Biochemist: The target is the putative phosphinothricin acetyltransferase YwnH: MNYEIREMLPQDETKVLEIFKQGIDSGIATFDTELPSSEAWNSSFLNDCRWVLENENNEVVGWCALKPVSKRDCFKGVAEVSIYFDTNYLGKGLGSVLLKKLILDSENHRFWTLQSNIFPENEASIKFHQKNGFRIVGKRDKIGQLHGEWKDLIMMERRSPNIF

The starting binder is a nanobody: QVQLVESGGGLVQAGGSLRLSCAASRYTSIYYVAAWFRRAPGKEREFVAAIAWRTGATYYADSVKGRFTISRDHAKNTVSLQMNSLRPEDTAVYYCAIINGAFNMGIDDEDYYWGQGTRVTVSA

Modelled complex:
Amino acid sequence: MNYEIREMLPQDETKVLEIFKQGIDSGIATFDTELPSSEAWNSSFLNDCRWVLENENNEVVGWCALKPVSKRDCFKGVAEVSIYFDTNYLGKGLGSVLLKKLILDSENHRFWTLQSNIFPENEASIKFHQKNGFRIVGKRDKIGQLHGEWKDLIMMERRSPNIF
Amino acid sequence: QVQLVESGGGLVQAGGSLRLSCAASRYTSIYYVAAWFRRAPGKEREFVAAIAWRTGATYYADSVKGRFTISRDHAKNTVSLQMNSLRPEDTAVYYCAIINGAFNMGIDDEDYYWGQGTRVTVSA
């Protein structure tokens, strides 16, 4: 298995958005209902901590990035995780490798807390985050709408033990 | 527990068609991903097709796009794979699989519920 993790480059954005569309189309991964423009995607995510996973053919098959949680300075070290994989690579166990890289890089950039907000029905994603050191903080009842339906969210977080 | 029963495998000549079916019992979540994987002799299991149960969104491996169609039947709680224009390279044991959640996460095989498999042989 010859997969590599590398920094995301501007030319990756087409593939990043193609993979993100798979998550949107699933109806269980995000509140987004339409694919953002490249500009909108870029402005939503921090410039730091952008990684891609490549297969043996140098094709991007996964990506991760961080969103800020708050504009307040007291929360500048808190970020929300986005991590997505191409459907052709299901069942390969590569998610943890990419998430671990993101966690390490986030600590190097002084992010002391990572958060993930996950639909309760997405049990696979909840288990994935728990395997990588996230804990369930709580359930947010009917906090948003997706296609006119109220959706609960499970808030999960990982507090860095290395930034104190 | 979820029980998955595949059917529809068999022997077919190249260019022919088969329809695989998978019945899933006792699952109440509407946020399944249902999928077909296959394992050819001496090879690793590989992804074939998937469908998000609630939305009907479908996904296909490049090797089967345009030839295979995955579909779902809510009333029968079944997932089907229509396989057309079959090639000898499609010879494999085909497995039905279900997972609760996003199927585009890099998720380990242990997180899926797997069927026992149904054999498809495509003769030259």

Where do they meet?

Structural biologist: The binder's CDR3 lies between the target's Ile83 to Gly95 stretch and the helix bearing Ala124, Phe128 and Lys131. CDR1 and CDR2 sit around target Asp25 to Ile28. Numbering runs sequentially along each chain, without an antibody scheme. All structures and effects on binding here are computed by a model rather than measured.

Biochemist: The first trial swaps binder tyrosine 31 to proline. What happens?

Structural biologist: This CDR1 tyrosine rests against target Ile28 and Glu121. Predicted affinity decreases sharply. The variant has no reliable pose, so I can only infer that losing the ring or constraining the backbone is costly.

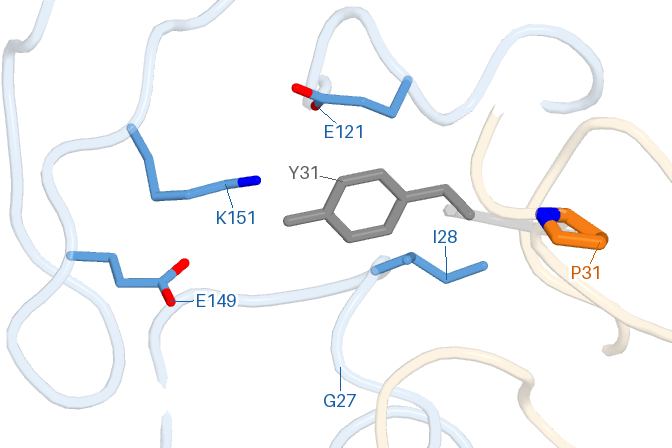
Tyrosine 31 (gray) to proline (orange), overlaid on the earlier pose, with target residues including Ile28 and Glu121 in blue. The close-ups each come from a single predicted structure, whose polar contacts are dashed; the description keeps to bonds found in a majority of the models.

Biochemist: And binder tyrosine 31 to arginine?

Structural biologist: Replacing the same ring is predicted to weaken binding. The binder's placement is again uncertain, but a positive charge near target Glu121 apparently cannot substitute for aromatic packing.

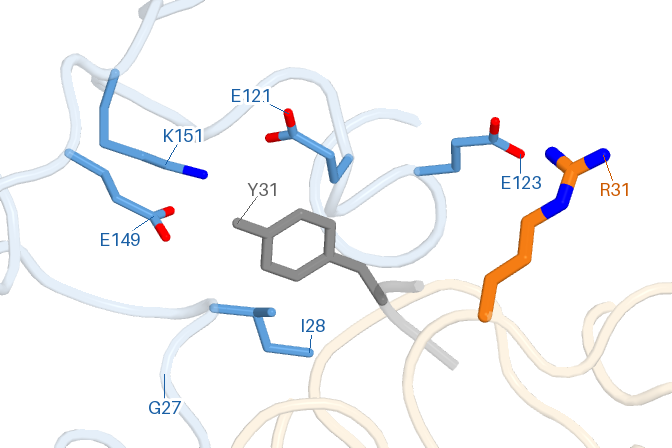
Tyrosine 31 to arginine, overlaid on the earlier pose near target Ile28, Glu121 and Glu149.

Biochemist: What about aspartate 108 to glycine, in CDR3?

Structural biologist: The aspartate forms a salt bridge with target Lys131. Predicted affinity increases greatly, making this the current lead. Gly108 only grazes target Gly91 to Gly93, but binder Gly106 gains a backbone hydrogen bond with target Leu94, binder Met105 meets target Ser125, and binder Asp62 bonds to target Asn88. Glycine's flexibility may let the loop settle more closely.

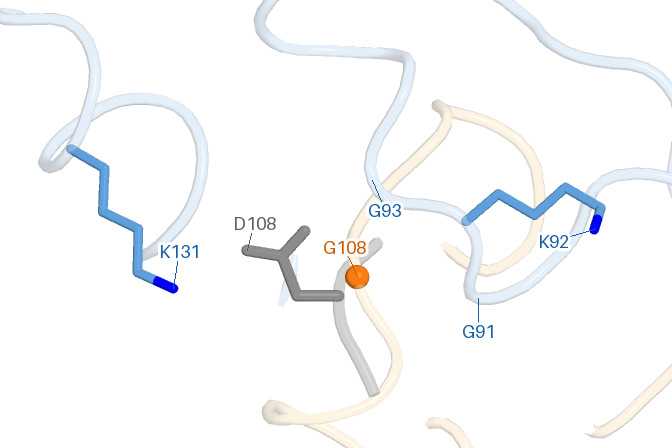
Aspartate 108 to glycine, with target Gly91, Lys92, Gly93 and Lys131.

Biochemist: On that background, what does binder tyrosine 31 to leucine do?

Structural biologist: Here the tyrosine touches target Ile28 and Glu121 and also hydrogen-bonds to Glu149. The swap is predicted to weaken binding severely, and no dependable pose emerges. Hydrophobicity alone seems insufficient at this position.

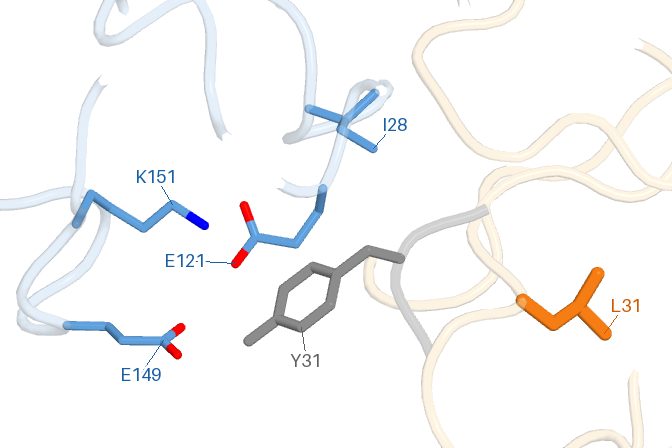
Tyrosine 31 to leucine, overlaid on the earlier pose near target Ile28, Glu121 and Glu149.

Biochemist: How does CDR3 aspartate 109 to glutamate fare?

Structural biologist: The aspartate lies against target Gly91, their backbones hydrogen-bonded. Predicted affinity increases, and the swap joins the current lead. Glutamate keeps those contacts, while binder Glu110 loses its salt bridge to target Lys131. The contacts do not explain the gain.

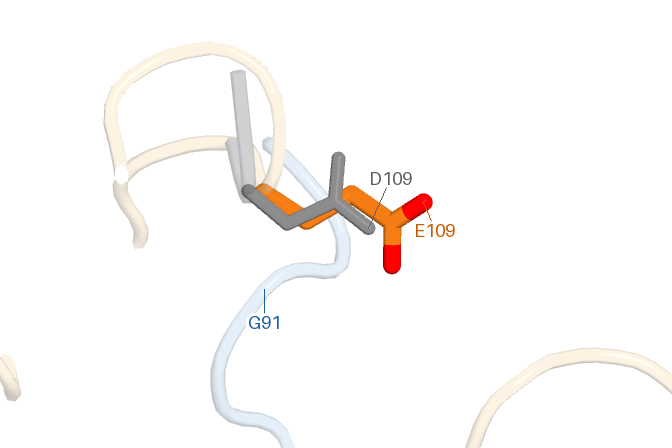
Aspartate 109 to glutamate, beside target Gly91.

Biochemist: What about binder alanine 57 to asparagine together with glutamate 109 to asparagine?

Structural biologist: Ala57, in CDR2, touches target Asp25, and Glu109 holds target Gly91. The pair is predicted to weaken binding greatly. Asn57 adds a hydrogen bond to Asp25's backbone, but binder Asn109 and Tyr112 both lack the earlier bonds to Gly91. That loosening may matter, though neither swap can be blamed alone.

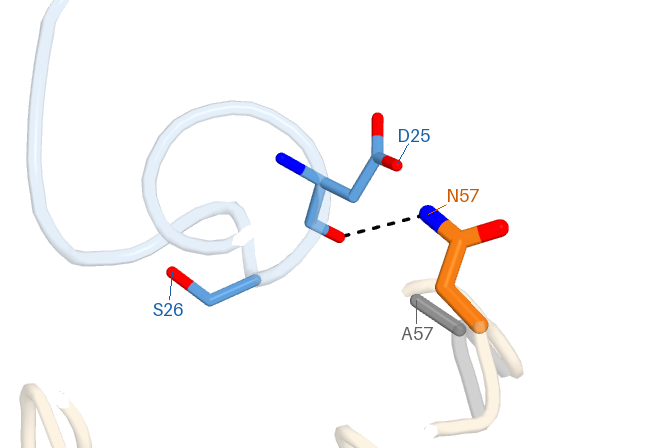
Alanine 57 to asparagine, with target Asp25 and Ser26.

Biochemist: And glycine 106 to proline, in CDR3?

Structural biologist: The glycine's backbone hydrogen-bonds with those of target Leu94 and Gly95. Predicted affinity decreases steeply. Proline presses against target Phe85, Gly95 and Phe128, but the bonds disappear. Its rigid ring and missing amide hydrogen probably suit this close backbone pairing poorly.

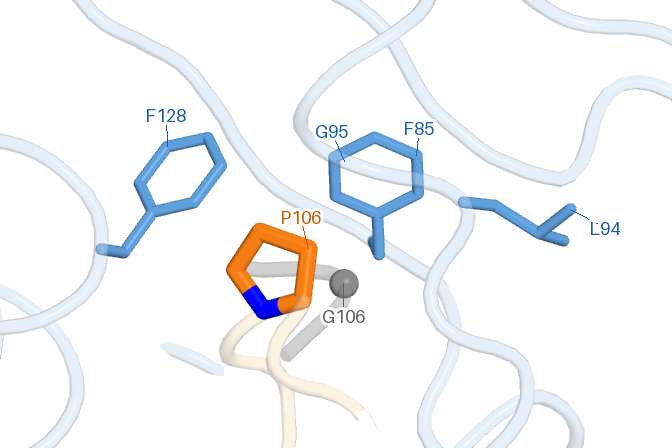
Glycine 106 to proline, among target Phe85, Leu94, Gly95 and Phe128.

Biochemist: Next door, what does binder isoleucine 107 to valine do?

Structural biologist: Isoleucine contacts target Ala124 and Phe128 and bonds to Gly91's backbone. Predicted affinity is essentially unchanged, so the current lead stays. Valine gives up Ala124 but retains the others and adds a backbone bond with target Gly93. These changes and shifts elsewhere may cancel out.

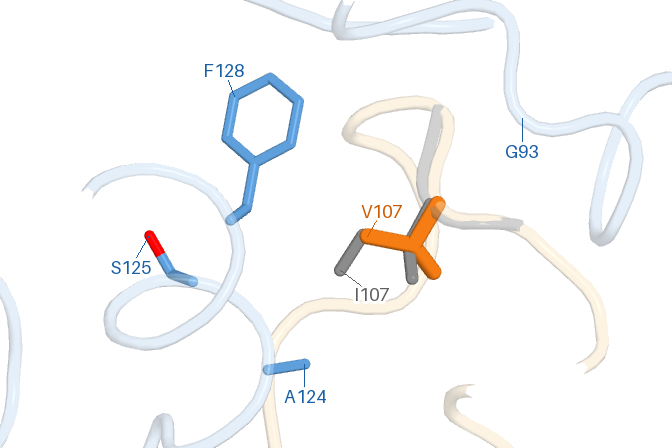
Isoleucine 107 to valine, with target Gly93, Ala124 and Phe128.

Biochemist: What comes of pairing isoleucine 99 to leucine with phenylalanine 103 to proline, both in CDR3?

Structural biologist: Ile99 hardly reaches target Ala124, while Phe103 leans on target Thr87 and Leu90. Together the swaps are predicted to strengthen binding, and both enter the current lead. Leu99 sits against Ala124, Pro103 meets target Ser26 and Thr87, and binder Asn104 gains a hydrogen bond to target Ile83's backbone. Closer packing or a stiffer loop could contribute, but the trial cannot separate the swaps.

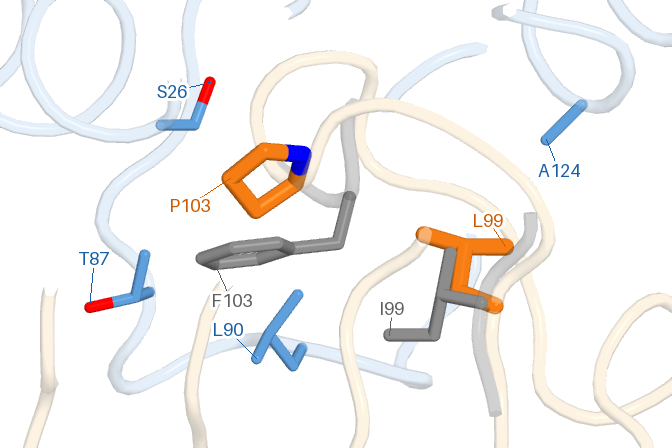
Isoleucine 99 to leucine and phenylalanine 103 to proline, with target Ser26, Thr87, Leu90 and Ala124.

Biochemist: How about CDR3 asparagine 100 to arginine?

Structural biologist: Asparagine hydrogen-bonds to target Glu123 and pairs with the backbone of Glu123 and Ala124. Predicted affinity holds about level, and the swap is not kept. Arginine preserves the pairing and forms a salt bridge with Glu123, perhaps offset by binder Asn104 and Met105 losing contact with target Ile83.

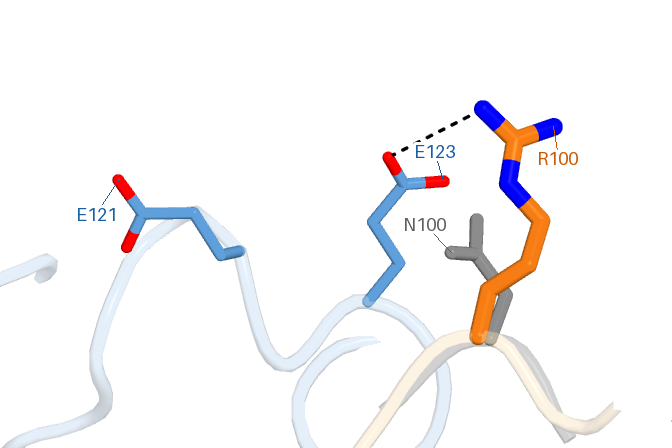
Asparagine 100 to arginine, with target Glu121 and Glu123.

Biochemist: And binder threonine 55 to arginine plus aspartate 111 to glutamine?

Structural biologist: Thr55, in CDR2, bonds to target Asp25's backbone and touches Ser26. Asp111, in CDR3, forms salt bridges with target Lys127 and Lys131. Predicted affinity is about the same, leaving the current lead in place. Arg55 reaches target His147 instead, and Gln111 still rests on Lys127. Either those bridges matter little or one swap compensates for the other.

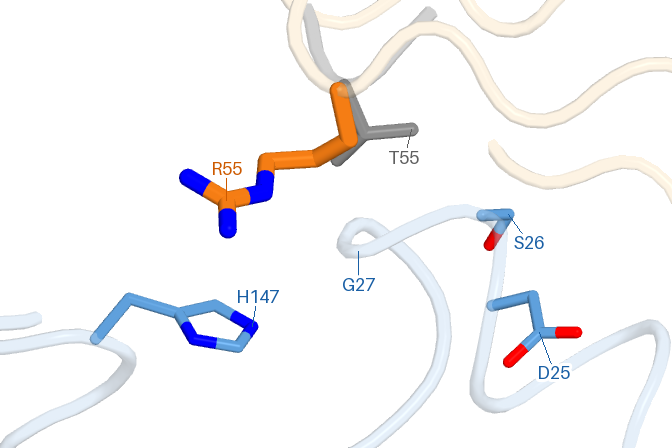
Threonine 55 to arginine, with target Asp25, Ser26 and His147.

Biochemist: What does tyrosine 32 to glutamate do in CDR1?

Structural biologist: The tyrosine just brushes target Ile28. There is a large decrease in predicted affinity. Glutamate takes over binder Tyr31's contacts with target Ile28 and Glu121, and binder Arg54 loses its salt bridge to target Glu149. Negative charge probably fits badly beside these acidic residues.

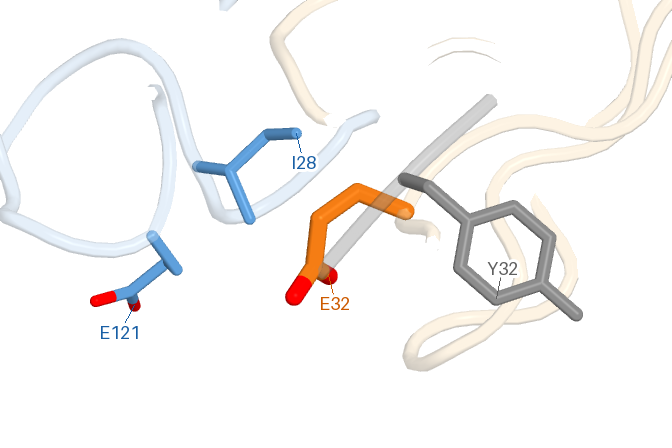
Tyrosine 32 to glutamate, with target Ile28 and Glu121.

Biochemist: And CDR3 tyrosine 112 to lysine?

Structural biologist: This tyrosine covers target Gly91 and hydrogen-bonds to its backbone. Lysine is predicted to weaken binding substantially. It finds no lasting partner, and binder contacts with target Ile28 and Thr87 also thin out. A flat ring likely fits against exposed backbone better than a flexible, charged chain.

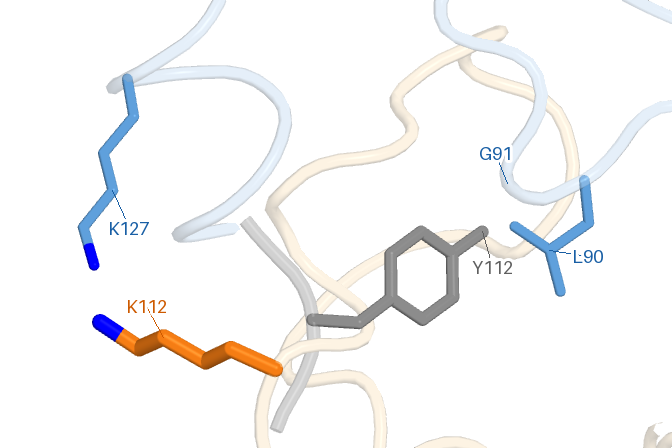
Tyrosine 112 to lysine, with target Leu90, Gly91 and Lys127.

Biochemist: What about arginine 54 to glutamate, in CDR2?

Structural biologist: Arginine makes the salt bridge with target Glu149. Predicted affinity decreases sharply. The new glutamate has no stable target contact, plausibly because reversing the charge turns attraction into repulsion.

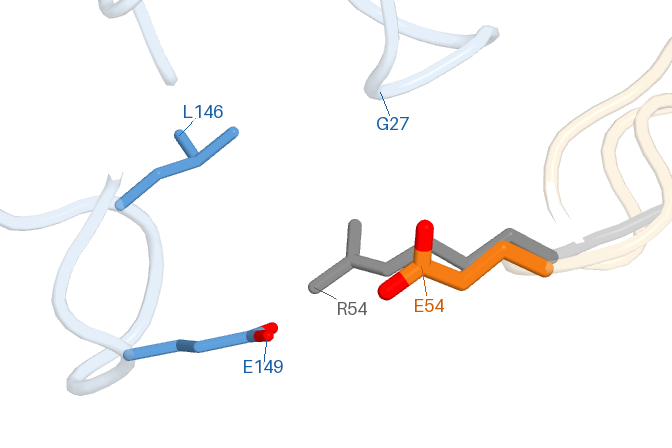
Arginine 54 to glutamate, with target Gly27, Leu146 and Glu149.

Biochemist: How does binder proline 103 to valine compare?

Structural biologist: Proline nestles against target Ser26 and Thr87. Valine is predicted to weaken binding greatly. It keeps only Thr87, and binder Tyr112 loses its hydrogen bond to target Gly91. This suggests that proline's shape or backbone restraint helps position CDR3.

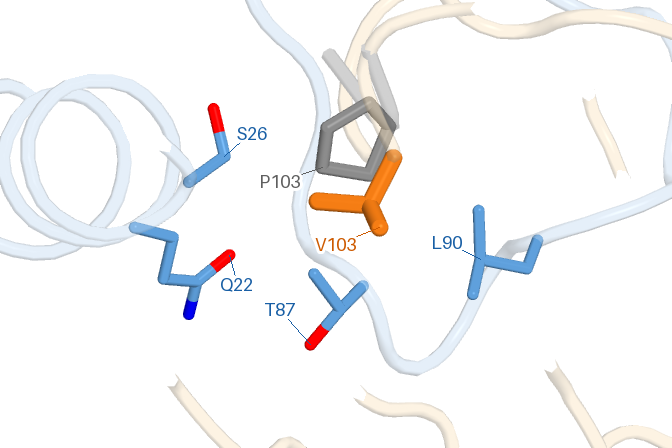
Proline 103 to valine, with target Gln22, Ser26, Thr87 and Leu90.

Biochemist: What happens with CDR3 methionine 105 to asparagine?

Structural biologist: Methionine sits among target Ile83, Ser125, Phe128 and His129. Predicted affinity decreases by a wide margin. Asparagine still touches Ser125 and hydrogen-bonds to target Asn122 and Ile83's backbone, but the loop loses backbone bonds to target Gly91 and Leu94. A short polar side chain probably underfills this largely hydrophobic pocket.

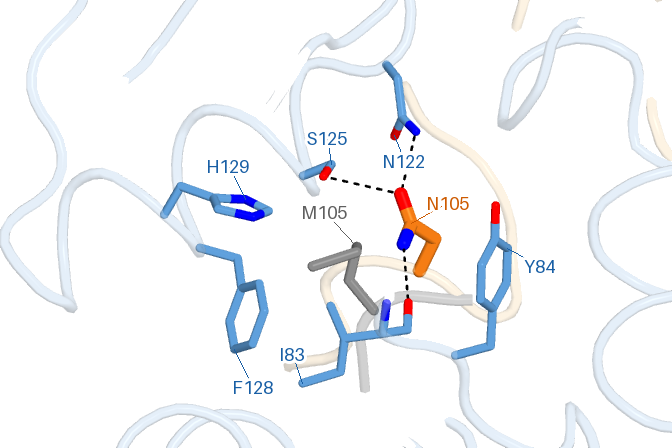
Methionine 105 to asparagine, with target Ile83, Asn122, Ser125, Phe128 and His129.

Biochemist: And binder alanine 102 to lysine with glycine 106 to glutamine?

Structural biologist: Ala102, also in CDR3, touches target Ile28 and Ala29, and its backbone bonds to Asn122. Gly106 pairs with target Leu94 and Gly95. The combination is predicted to weaken binding severely and yields no trustworthy pose. Crowding is plausible, but either swap or both could be responsible.

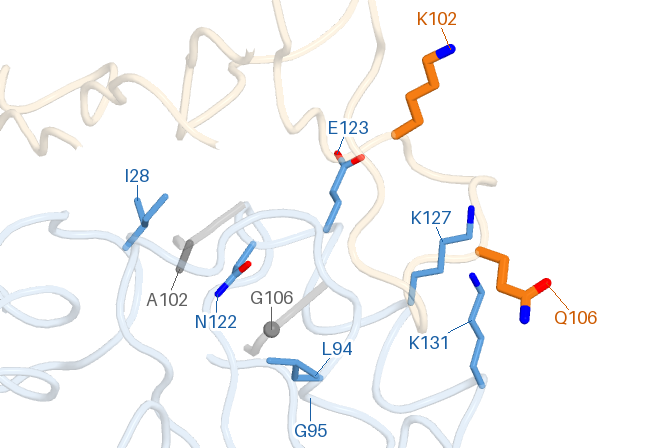
Alanine 102 to lysine and glycine 106 to glutamine, overlaid on the earlier pose near target Ile28, Leu94, Gly95 and Asn122.

Biochemist: What about binder glycine 106 to leucine alone?

Structural biologist: Starting from that same pairing with target Leu94 and Gly95, predicted affinity decreases greatly. Leucine keeps those bonds, adds one to target Gly93, and contacts Phe85, Tyr89 and Leu94, yet binder Glu109 lets go of target Gly91. Taken with proline, this suggests that bulk here disturbs the loop's fit even when local contacts grow.

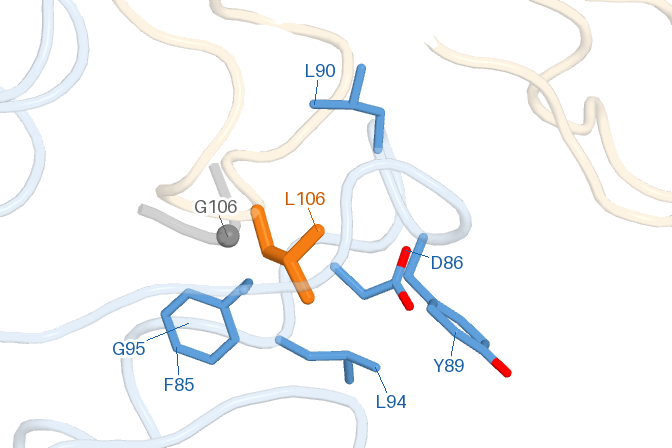
Glycine 106 to leucine, with target Phe85, Tyr89, Leu94 and Gly95.

Biochemist: Which design ranks highest overall?

Structural biologist: The one carrying aspartate 108 to glycine, aspartate 109 to glutamate, isoleucine 99 to leucine and phenylalanine 103 to proline. Its predicted affinity is far above the start's, and its interface is modelled with confidence.

Its sequence is: QVQLVESGGGLVQAGGSLRLSCAASRYTSIYYVAAWFRRAPGKEREFVAAIAWRTGATYYADSVKGRFTISRDHAKNTVSLQMNSLRPEDTAVYYCAILNGAPNMGIGEEDYYWGQGTRVTVSA

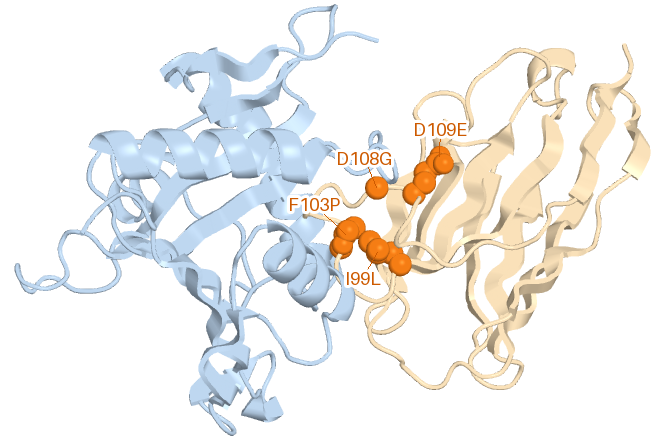
The final complex, target pale blue and binder pale orange, with side chains that differ from the start as orange spheres.

Biochemist: So what does this target want from a binder?

Structural biologist: The predictions favor a CDR3 that pairs closely with the target's backbone, with glycine at binder positions 106 and 108, proline at 103, and hydrophobic Met105 in the pocket by target Phe128. Glutamate is preferred to aspartate at binder position 109, while Leu99 is supported only alongside Pro103.

Around that loop, they favor aromatic Tyr31 near target Glu121, Tyr112 over target Gly91, and positive Arg54 opposite target Glu149. Binder positions 100 and 107 tolerate the swaps tried, as do 55 and 111 together.

They argue against bulk at binder position 106, a short polar residue at 105, and negative charge at 32 or 54. An extra salt bridge or local contact does not reliably increase predicted affinity, so judge each swap by how the whole loop sits.